Researcher: The target is a nitroreductase domain-containing protein from Spirochaetota.

Target sequence: MDFFELVKKRRSVRAFLSVKVEKEKIEKIVEAGLWAPSGTNLQAWKIAVVESEKMIGDLKKLTEESFQIYTRLKIEKLFGGISSIIDSSRSFAATLGGAQTVIAVFSEKIEDEHERMIAFQSVSAVIQNIQLAVVELGLSSCWMSDVMKKGNEITSLLGLNPSEYELAALIPIGYSEKYPKLISRKKDRVFYILK

Starting minibinder: MNAKEYLKKKFKEYGMEVKEDDKFYYVKQDDLLKKVEKDADLEGYVEVLKEFAPVLFADFGGDVEFSEEDLLKLAKIFKEVLEDLANE

In silico complex, binder last:
């Protein structure tokens, strides 16, 4: 696929078919993430591929808890009388859209806040490379970051020490039939200094 | 911030324009132009709201499927937004 078409095609997809993603596609997706750049080539990240039915079930409990204690309250302040918005967000948090593969991306925990911010820039490059590879392979995904409210619990659940790693994203992955509409870009996001 | 102010912010961020004449509000985004009679019932406003909902609710994924009841509630707020922006 043309690269510029690829970057425009990527959507946050929140509903997946009950079809398992092939191992070789997951391997290519993870490899794309590992080729992200990093400051001083530090590569201060870790990627977990979660396909255990039990572990995904345990993840759903934590992502639903994150919705209930945080995201729900924010939505209610803006749109409290509009249950469709709340229900849609709750359903995705509780089910991960039916995904049978979830990629978790972590940063190493860094004490210096400036260096931590730089490391997270590199981890964001990992996450974006993963999403583009997903689209290239005919799959769909969603970059979930609101789940960081339960980051320590998710880190521990997936077998990592929260004193050493912190969660940056969960990425449910799967085949999908429904694709969100293209959203135009915000205006006035680019300016030029040419003279 | 309340829902009305949130939607007005989205109009600005996405370059959506509101104009009026003596009978209609006109809503434009890029090449999309829709109109609604000022004295239409809320279902008339729902029809126009649906065209812009993916942009207006992009922060919630842009693919929320609204019930008819919720569309009517949102249409009331949307009408207030059009009234405010047409007077600016």
């Amino acid at each position: 696929m043309d690269f510029f078409e690829l970057v425009k095609k990527r959507r946050s997809v929140r509903a997946f078919l009950s079809v398992k993603v092939e191992k070789e596609k997951i391997e290519k997706i993870v490899e794309a993430g590992l080729w992200a750049p990093s400051g001083t080539n530090l590569q201060a990240w870790k990627i977990a591929v979660v396909e255990s039915e039990k572990m995904i079930g345990d993840l759903k409990k934590l992502t639903e808890e994150s919705f209930q204690i945080y995201t729900r309250l924010k939505i209610e302040k803006l749109f409290g009388g509009i249950s469709s918005i709340i229900d849609s967000s709750r359903s995705f948090a509780a089910t991960l859209g039916g995904a049978q593969t979830v990629i978790a991306v972590f940063s190493e925990k860094i004490e210096d806040e400036h260096e931590r911010m730089i490391a997270f820039q590199s981890v964001s490059a990992v996450i974006q490379n993963i999403q583009l590879a997903v689209v290239e392979l005919g799959l769909s995904s969603c970059w979930m970051s609101d789940v960081m409210k339960k980051g320590n619990e998710i880190t521990s659940l997936l077998g990592l020490n929260p004193s050493e790693y912190e969660l940056a994203a969960l990425i449910p992955i799967g085949y999908s039939e429904k694709y969100p509409k293209l959203i135009s870009r915000k205006k006035d996001r680019v300016f030029y200094i040419l003279k | 911030m309340n829902a009305k102010e949130y939607l007005k912010k989205k109009f600005k961020e996405y370059g959506m324009e509101v104009k009026e004449d003596d009978k209609f509000y006109y809503v434009k985004q890029d090449d999309l132009l829709k109109k609604v009679e000022k004295d239409a019932d809320l279902e008339g406003y729902v029809e126009v709201l649906k065209e812009f909902a993916p942009v207006l609710f992009a922060d919630f994924g842009g693919d929320v499927e609204f019930s008819e009841e919720d569309l009517l509630k949102l249409a009331k707020i949307f009408k207030e937004v059009l009234e405010d922006l047409a007077n600016e």

Modeller: All structures and binding effects here are computational predictions, with none measured in a laboratory.

Researcher: In the binder, would Tyr6 to Ile with Glu65 to Trp be worth keeping?

Modeller: No, predicted binding declines sharply. In the starting design, Tyr6 rests against target Leu78 and Phe79, and Glu65 forms a salt bridge with target Lys178. The variant has no reliable placement, so either substitution could be responsible. The start remains the parent sequence, the best so far.

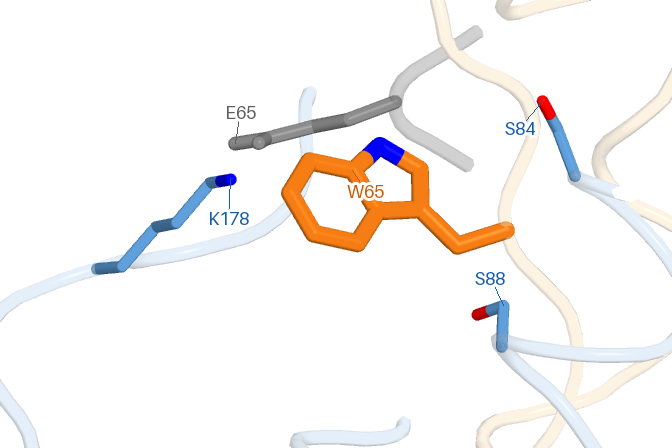
Glu65 to Trp, overlaid on the earlier pose near target Ser84, Ser88 and Lys178, with the old side chain gray, the new orange and the target blue. These views use one predicted model apiece and draw its polar contacts as dashes; the text goes by what most predictions agree on, which may be fewer bonds.

Researcher: Would you expect Gly15 to Leu with Phe57 to Leu to destabilise the complex?

Modeller: No, stability likely stays about the same, so the parent sequence stands. Leu15 settles against target Lys187, which glycine only grazes. In the second helix, Leu57 keeps target Phe79 but loses Ile85. The gain and loss may cancel.

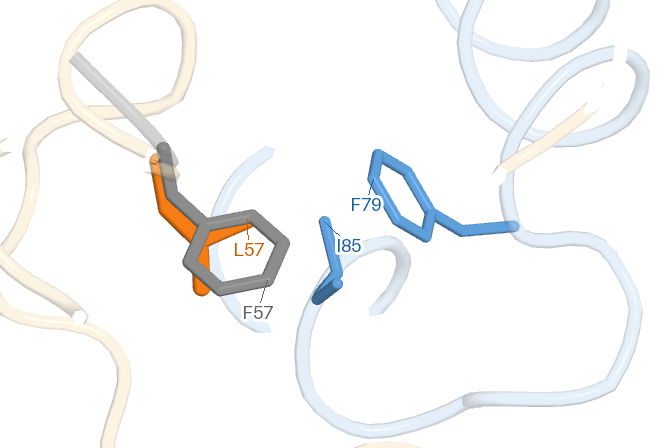
Phe57 to Leu beside target Phe79 and Ile85.

Researcher: How do Asp70 to Arg and Lys73 to Ile alter recognition?

Modeller: Predicted recognition worsens greatly, with no dependable pose, and both are dropped. From the third helix, Asp70 hydrogen-bonds to the backbone of target Ser83 and Ser84 and to the Ser84 side chain, while Lys73 bonds to target Gly81's backbone. Arginine is a poor substitute for a hydrogen-bond acceptor, and isoleucine's side chain cannot hydrogen-bond.

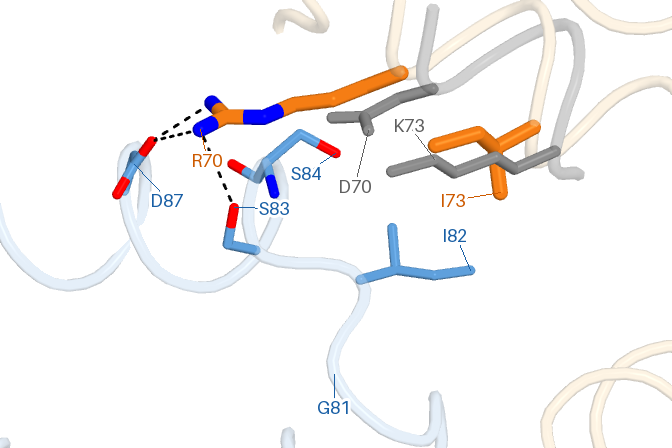
Asp70 to Arg and Lys73 to Ile near target Gly81 to Ser84 and Asp87.

Researcher: Comment on whether Lys10 to Gln with Glu20 to Lys favours binding.

Modeller: The pair favours predicted binding and enters the parent sequence. Lys10, in the first helix, sits near target Lys186, so neutral glutamine plausibly relieves repulsion, although binder Lys9 now approaches that lysine. Binder Glu13 also gains a salt bridge to target Arg189. Neither new residue makes a lasting contact, and their effects cannot be separated.

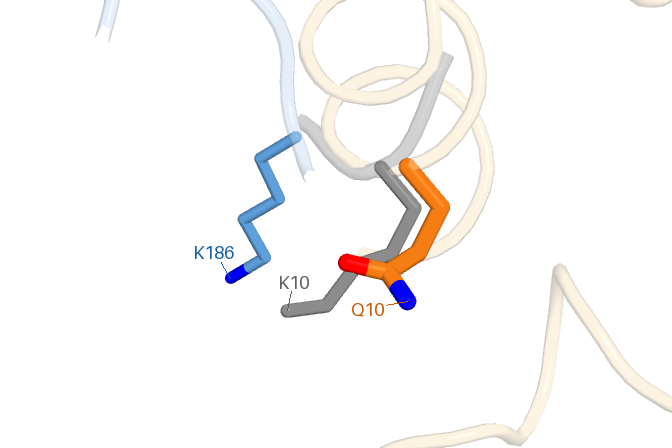
Lys10 to Gln beside target Lys186.

Researcher: Could you check whether Lys19 to Phe with Lys35 to Pro gives the target a stronger partner?

Modeller: No, a roughly equivalent one is predicted, and neither is kept. Both strand positions lack steady target contact before and after. Binder Asp30 loses a hydrogen bond to target Ser184, at little apparent cost.

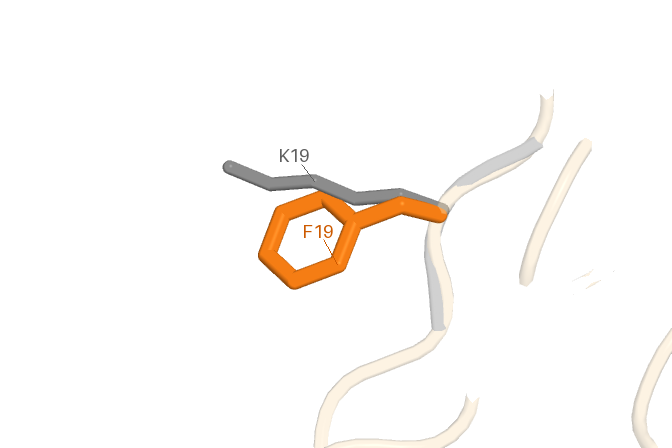
Lys19 to Phe, with no target residue close enough to draw.

Researcher: Would Phe60 to Val with Leu74 to Arg bind better or worse than the parent sequence?

Modeller: Far worse, by prediction, so both are discarded. Val60 keeps target Phe79 and Ile85 and gains a backbone bond to Arg14, but loses Ile75. Arg74 still touches target Phe79 and Ile82 and bonds to Phe79's backbone, yet brings charge to a greasy patch. Binder Met1, Ala3 and Tyr6 also lose contacts with target Leu78 or Phe79. New hydrogen bonds apparently cannot replace that packing.

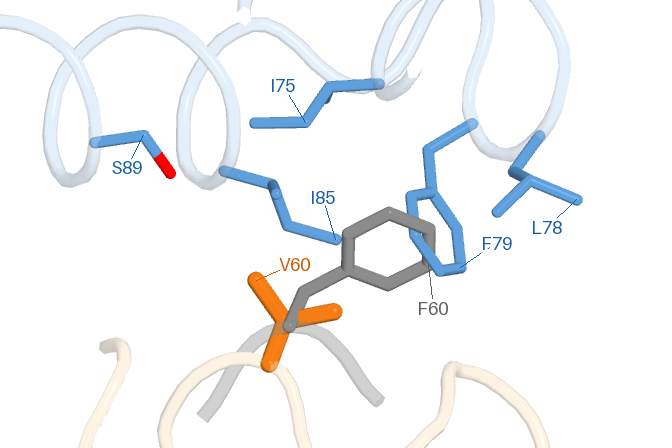
Phe60 to Val among target Ile75, Leu78, Phe79, Ile85 and Ser89.

Researcher: Would Met1 to Glu with Asp70 to Ser be worth adopting?

Modeller: No, predicted binding declines. Glu1 gives up methionine's contact with target Leu78. Ser70 still hydrogen-bonds to target Ser84 but loses Ser83 and the packing on Ile82, perhaps because it is shorter. Binder Asn2 and Ser67 gain hydrogen bonds, evidently too little to compensate.

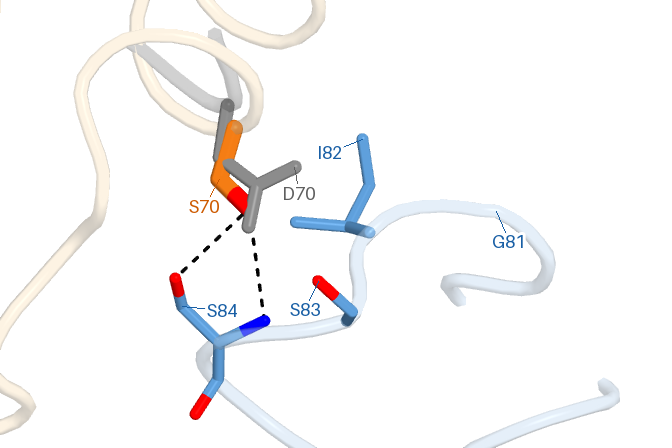
Asp70 to Ser beside target Gly81 to Ser84.

Researcher: Would Asp30 to Tyr with Val64 to Gln destabilise the complex?

Modeller: Yes, it is likely destabilised, and the parent sequence stays. Both are loop positions. Tyr30 leans on target Ser184, forfeiting aspartate's hydrogen bond there and its salt bridge with Lys187. Gln64 trades valine's packing on target Ser84, Ile85 and Ser88 for a hydrogen bond to Ser88.

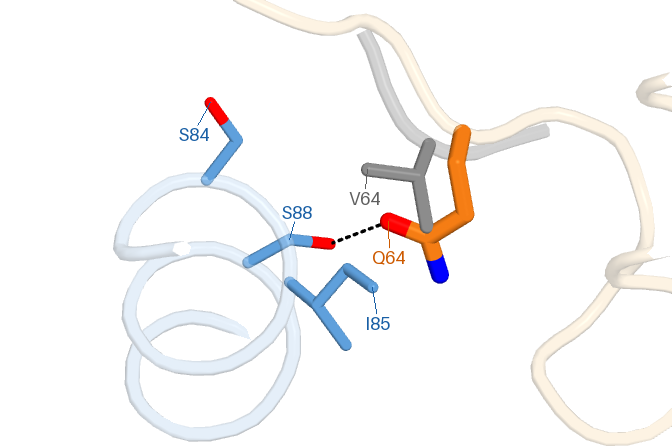
Val64 to Gln near target Ser84, Ile85 and Ser88.

Researcher: What do Glu13 to Tyr and Lys73 to Asp do to recognition?

Modeller: It worsens in the model, so neither is retained. Tyr13 keeps the backbone bond to target Lys187 but, being uncharged, loses the salt bridges to Lys186 and Arg189. Asp73 hardly reaches target Gly81 and Ile82, where the longer lysine bonds and packs.

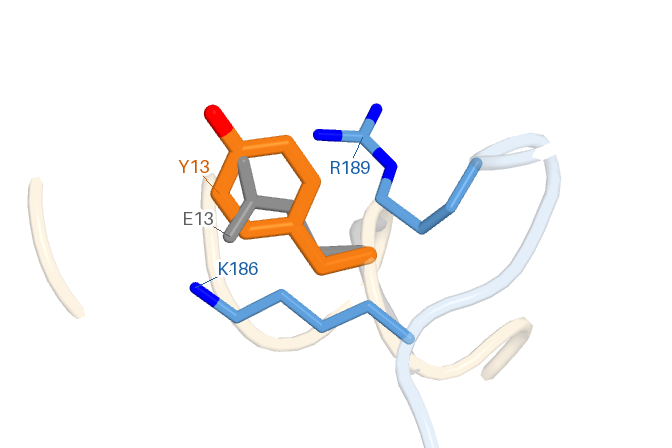
Glu13 to Tyr beside target Lys186 and Arg189.

Researcher: Do Gly62 to Val and Val64 to Ile favour or disfavour binding?

Modeller: They favour predicted binding, and both join the parent sequence. Where glycine makes no steady contact, Val62 nestles against target Pro180, Lys181 and Ile183, and binder Val55 now meets Ile183 too. Ile64 keeps valine's target partners, Ser84, Ile85 and Ser88. The added nonpolar packing is a plausible cause, though neither substitution appears alone.

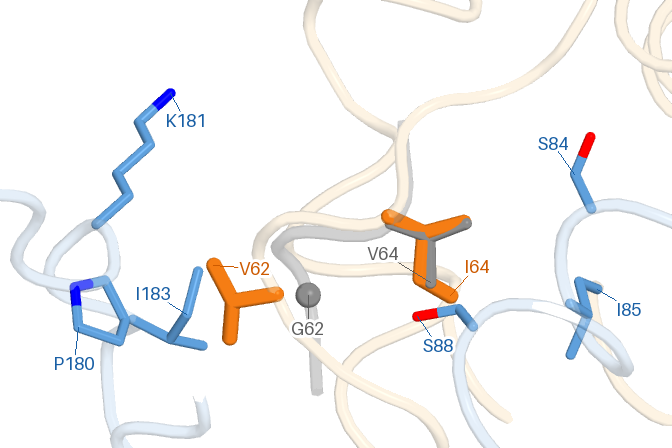
Val64 to Ile and Gly62 to Val near target Ser84, Ile85, Ser88, Pro180, Lys181 and Ile183.

Researcher: Does Tyr6 to Arg with Asp70 to Tyr make a stronger partner?

Modeller: No, a much weaker one is predicted, with no trustworthy pose, and it is set aside. Arginine would bring charge to target Leu78 and Phe79, while tyrosine replaces the compact carboxylate that bonds to target Ser83 and Ser84. Either could be disruptive.

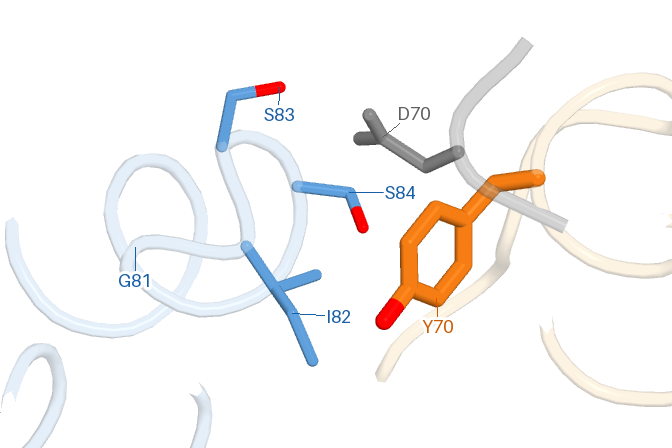
Asp70 to Tyr near target Gly81 to Ser84.

Researcher: Would Tyr6 to Leu with Gly61 to Asn bind better or worse?

Modeller: Worse, by prediction, leaving the parent sequence unchanged. Leu6 holds target Phe79 but loses Leu78, suggesting that the ring's reach matters. Asn61 gains packing on target Arg14 and a hydrogen bond to Ser88, but binder Val55 and Phe60 lose target Ile183 and Ile85, respectively. Replacing a flexible glycine may distort the loop.

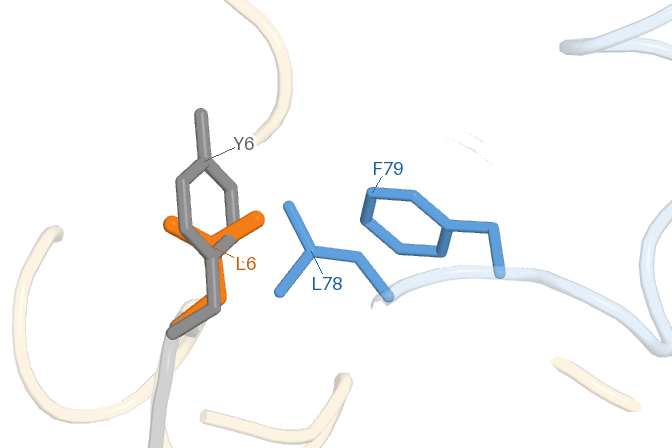
Tyr6 to Leu beside target Leu78 and Phe79.

Researcher: Are Tyr14 to Trp and Val62 to Thr worth keeping?

Modeller: No, computed binding declines. Trp14 extends tyrosine's contacts with target Arg185 and Lys186 to Ile183 and Ser184. However, Thr62 only brushes target Pro180, Lys181 and Ile183, and binder Pro54 loses target Lys181. Threonine has valine's shape, so its hydroxyl may be unwelcome, though tryptophan could share the blame.

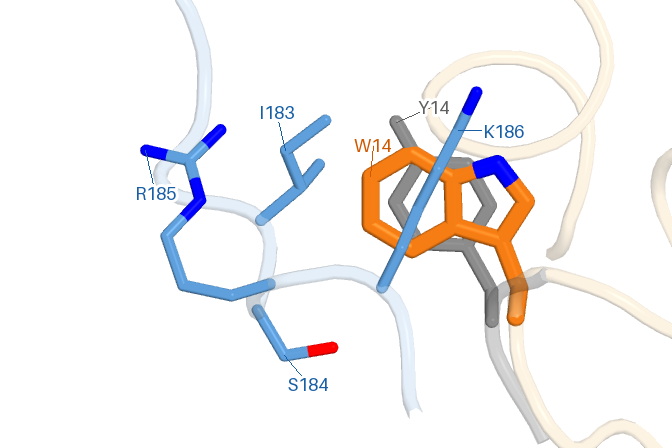
Tyr14 to Trp alongside target Ile183 to Lys186.

Researcher: Would you expect Phe11 to Ala with Glu13 to Asp to destabilise the complex?

Modeller: No, it is likely stabilised, and both pass into the parent sequence. Asp13 preserves glutamate's salt bridges to target Lys186 and Arg189 and the backbone bond to Lys187. Position 11 has no steady target contact either way. Binder Leu7 gains target Phe79, while binder Glu65 loses target Lys178. The first helix may settle differently, but the contacts do not clearly explain the gain.

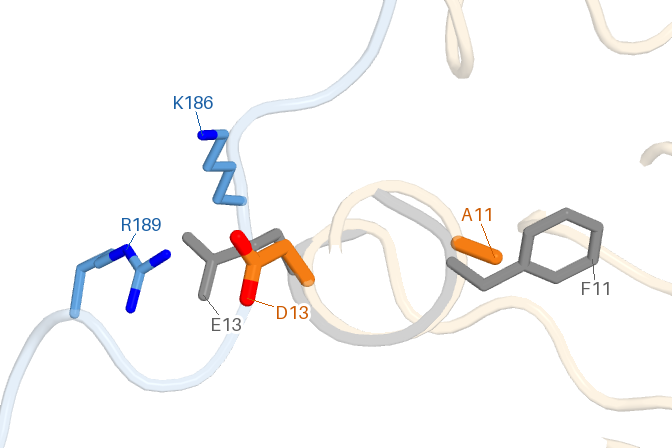
Glu13 to Asp and Phe11 to Ala, with target Lys186 and Arg189.

Researcher: How do Gly15 to Ala and Val55 to Ile alter recognition?

Modeller: Predicted recognition is essentially unchanged, so neither is carried forward. Ala15 touches target Lys187 more than glycine does, and Ile55 meets target Ile183 just as valine does. Binder Glu65 regains its salt bridge, without evident benefit.

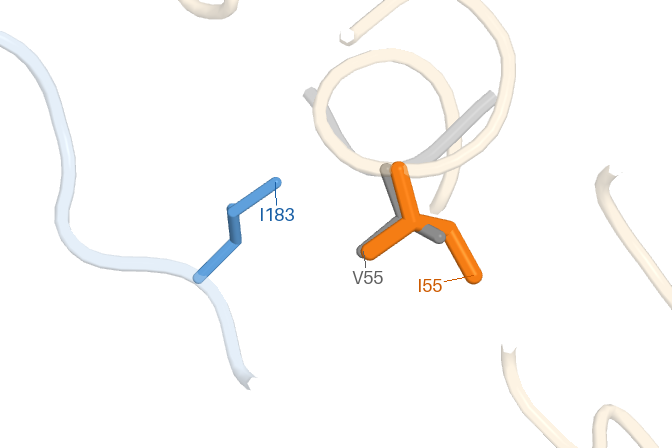
Val55 to Ile beside target Ile183.

Researcher: Comment on whether Asp63 to Glu with Glu65 to Lys favours binding.

Modeller: The pair disfavours predicted binding and is dropped. Glu63 loses aspartate's hydrogen bond to target Lys181's backbone. Lys65 gains a backbone bond to target Ser88, but binder Val62 loses target Pro180 and Ile183. The loop seems to shift, costing more than new contacts elsewhere repay.

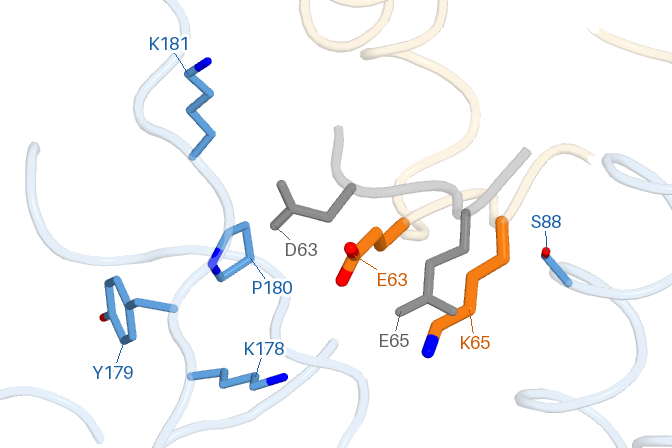
Asp63 to Glu and Glu65 to Lys near target Ser88 and Lys178 to Lys181.

Researcher: Could Ile64 to Tyr with Asp70 to Val give a stronger partner?

Modeller: No, a far weaker one is expected. Val70 still touches target Ile82 but loses every hydrogen bond to Ser83 and Ser84. Bulky Tyr64 keeps target Ile85 while moving from Ser84 to Ser88 and Ser89. Binder Leu7, Pro54 and Val55 lose contacts too, suggesting a wider disturbance. The parent sequence stays.

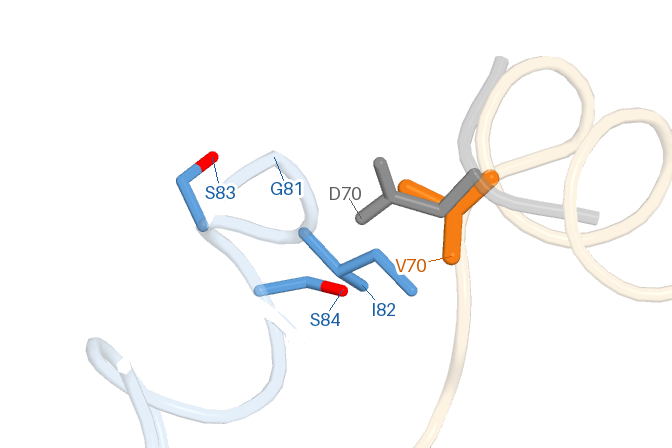
Asp70 to Val beside target Gly81 to Ser84.

Researcher: Which design is best overall?

Modeller: The one from round fourteen, predicted to bind far better than the start, with a confidently modelled interface. It carries Lys10 to Gln, Phe11 to Ala, Glu13 to Asp, Glu20 to Lys, Gly62 to Val and Val64 to Ile.

Its sequence: MNAKEYLKKQAKDYGMEVKKDDKFYYVKQDDLLKKVEKDADLEGYVEVLKEFAPVLFADFGVDIEFSEEDLLKLAKIFKEVLEDLANE

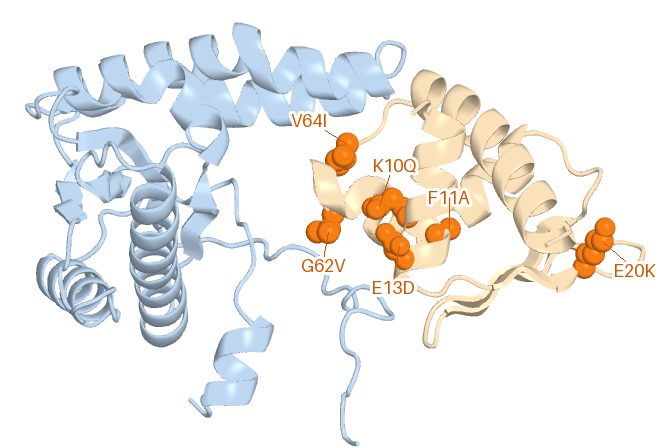
The final complex, with the target pale blue, the binder pale orange and side chains differing from the start as orange spheres.

Researcher: What does this target want from a binder?

Modeller: Every round pairs substitutions, so single-position preferences are inferences. The predictions favour nonpolar cover for target Ile75, Leu78, Phe79, Ile82 and Ile85, supplied by binder Tyr6, Phe57, Phe60, Ile64, Phe66 and Leu74, with leucine apparently tolerated at 57. They favour Val62 against target Pro180 and Ile183, held beside Gly61 and Asp63.

For polar contacts, they favour binder Asp70 at target Ser83 and Ser84, since every variant replacing it fares worse, and Lys73 reaching target Gly81. The target's positive stretch of Lys186, Lys187 and Arg189 suits acids at binder positions 13 and 30 and neutral Gln10, with Tyr14 packed alongside.

They disfavour smaller side chains at binder positions 6 and 60, charge at 6 or 74, polar residues at 62 or 64, and trading those acids for rings.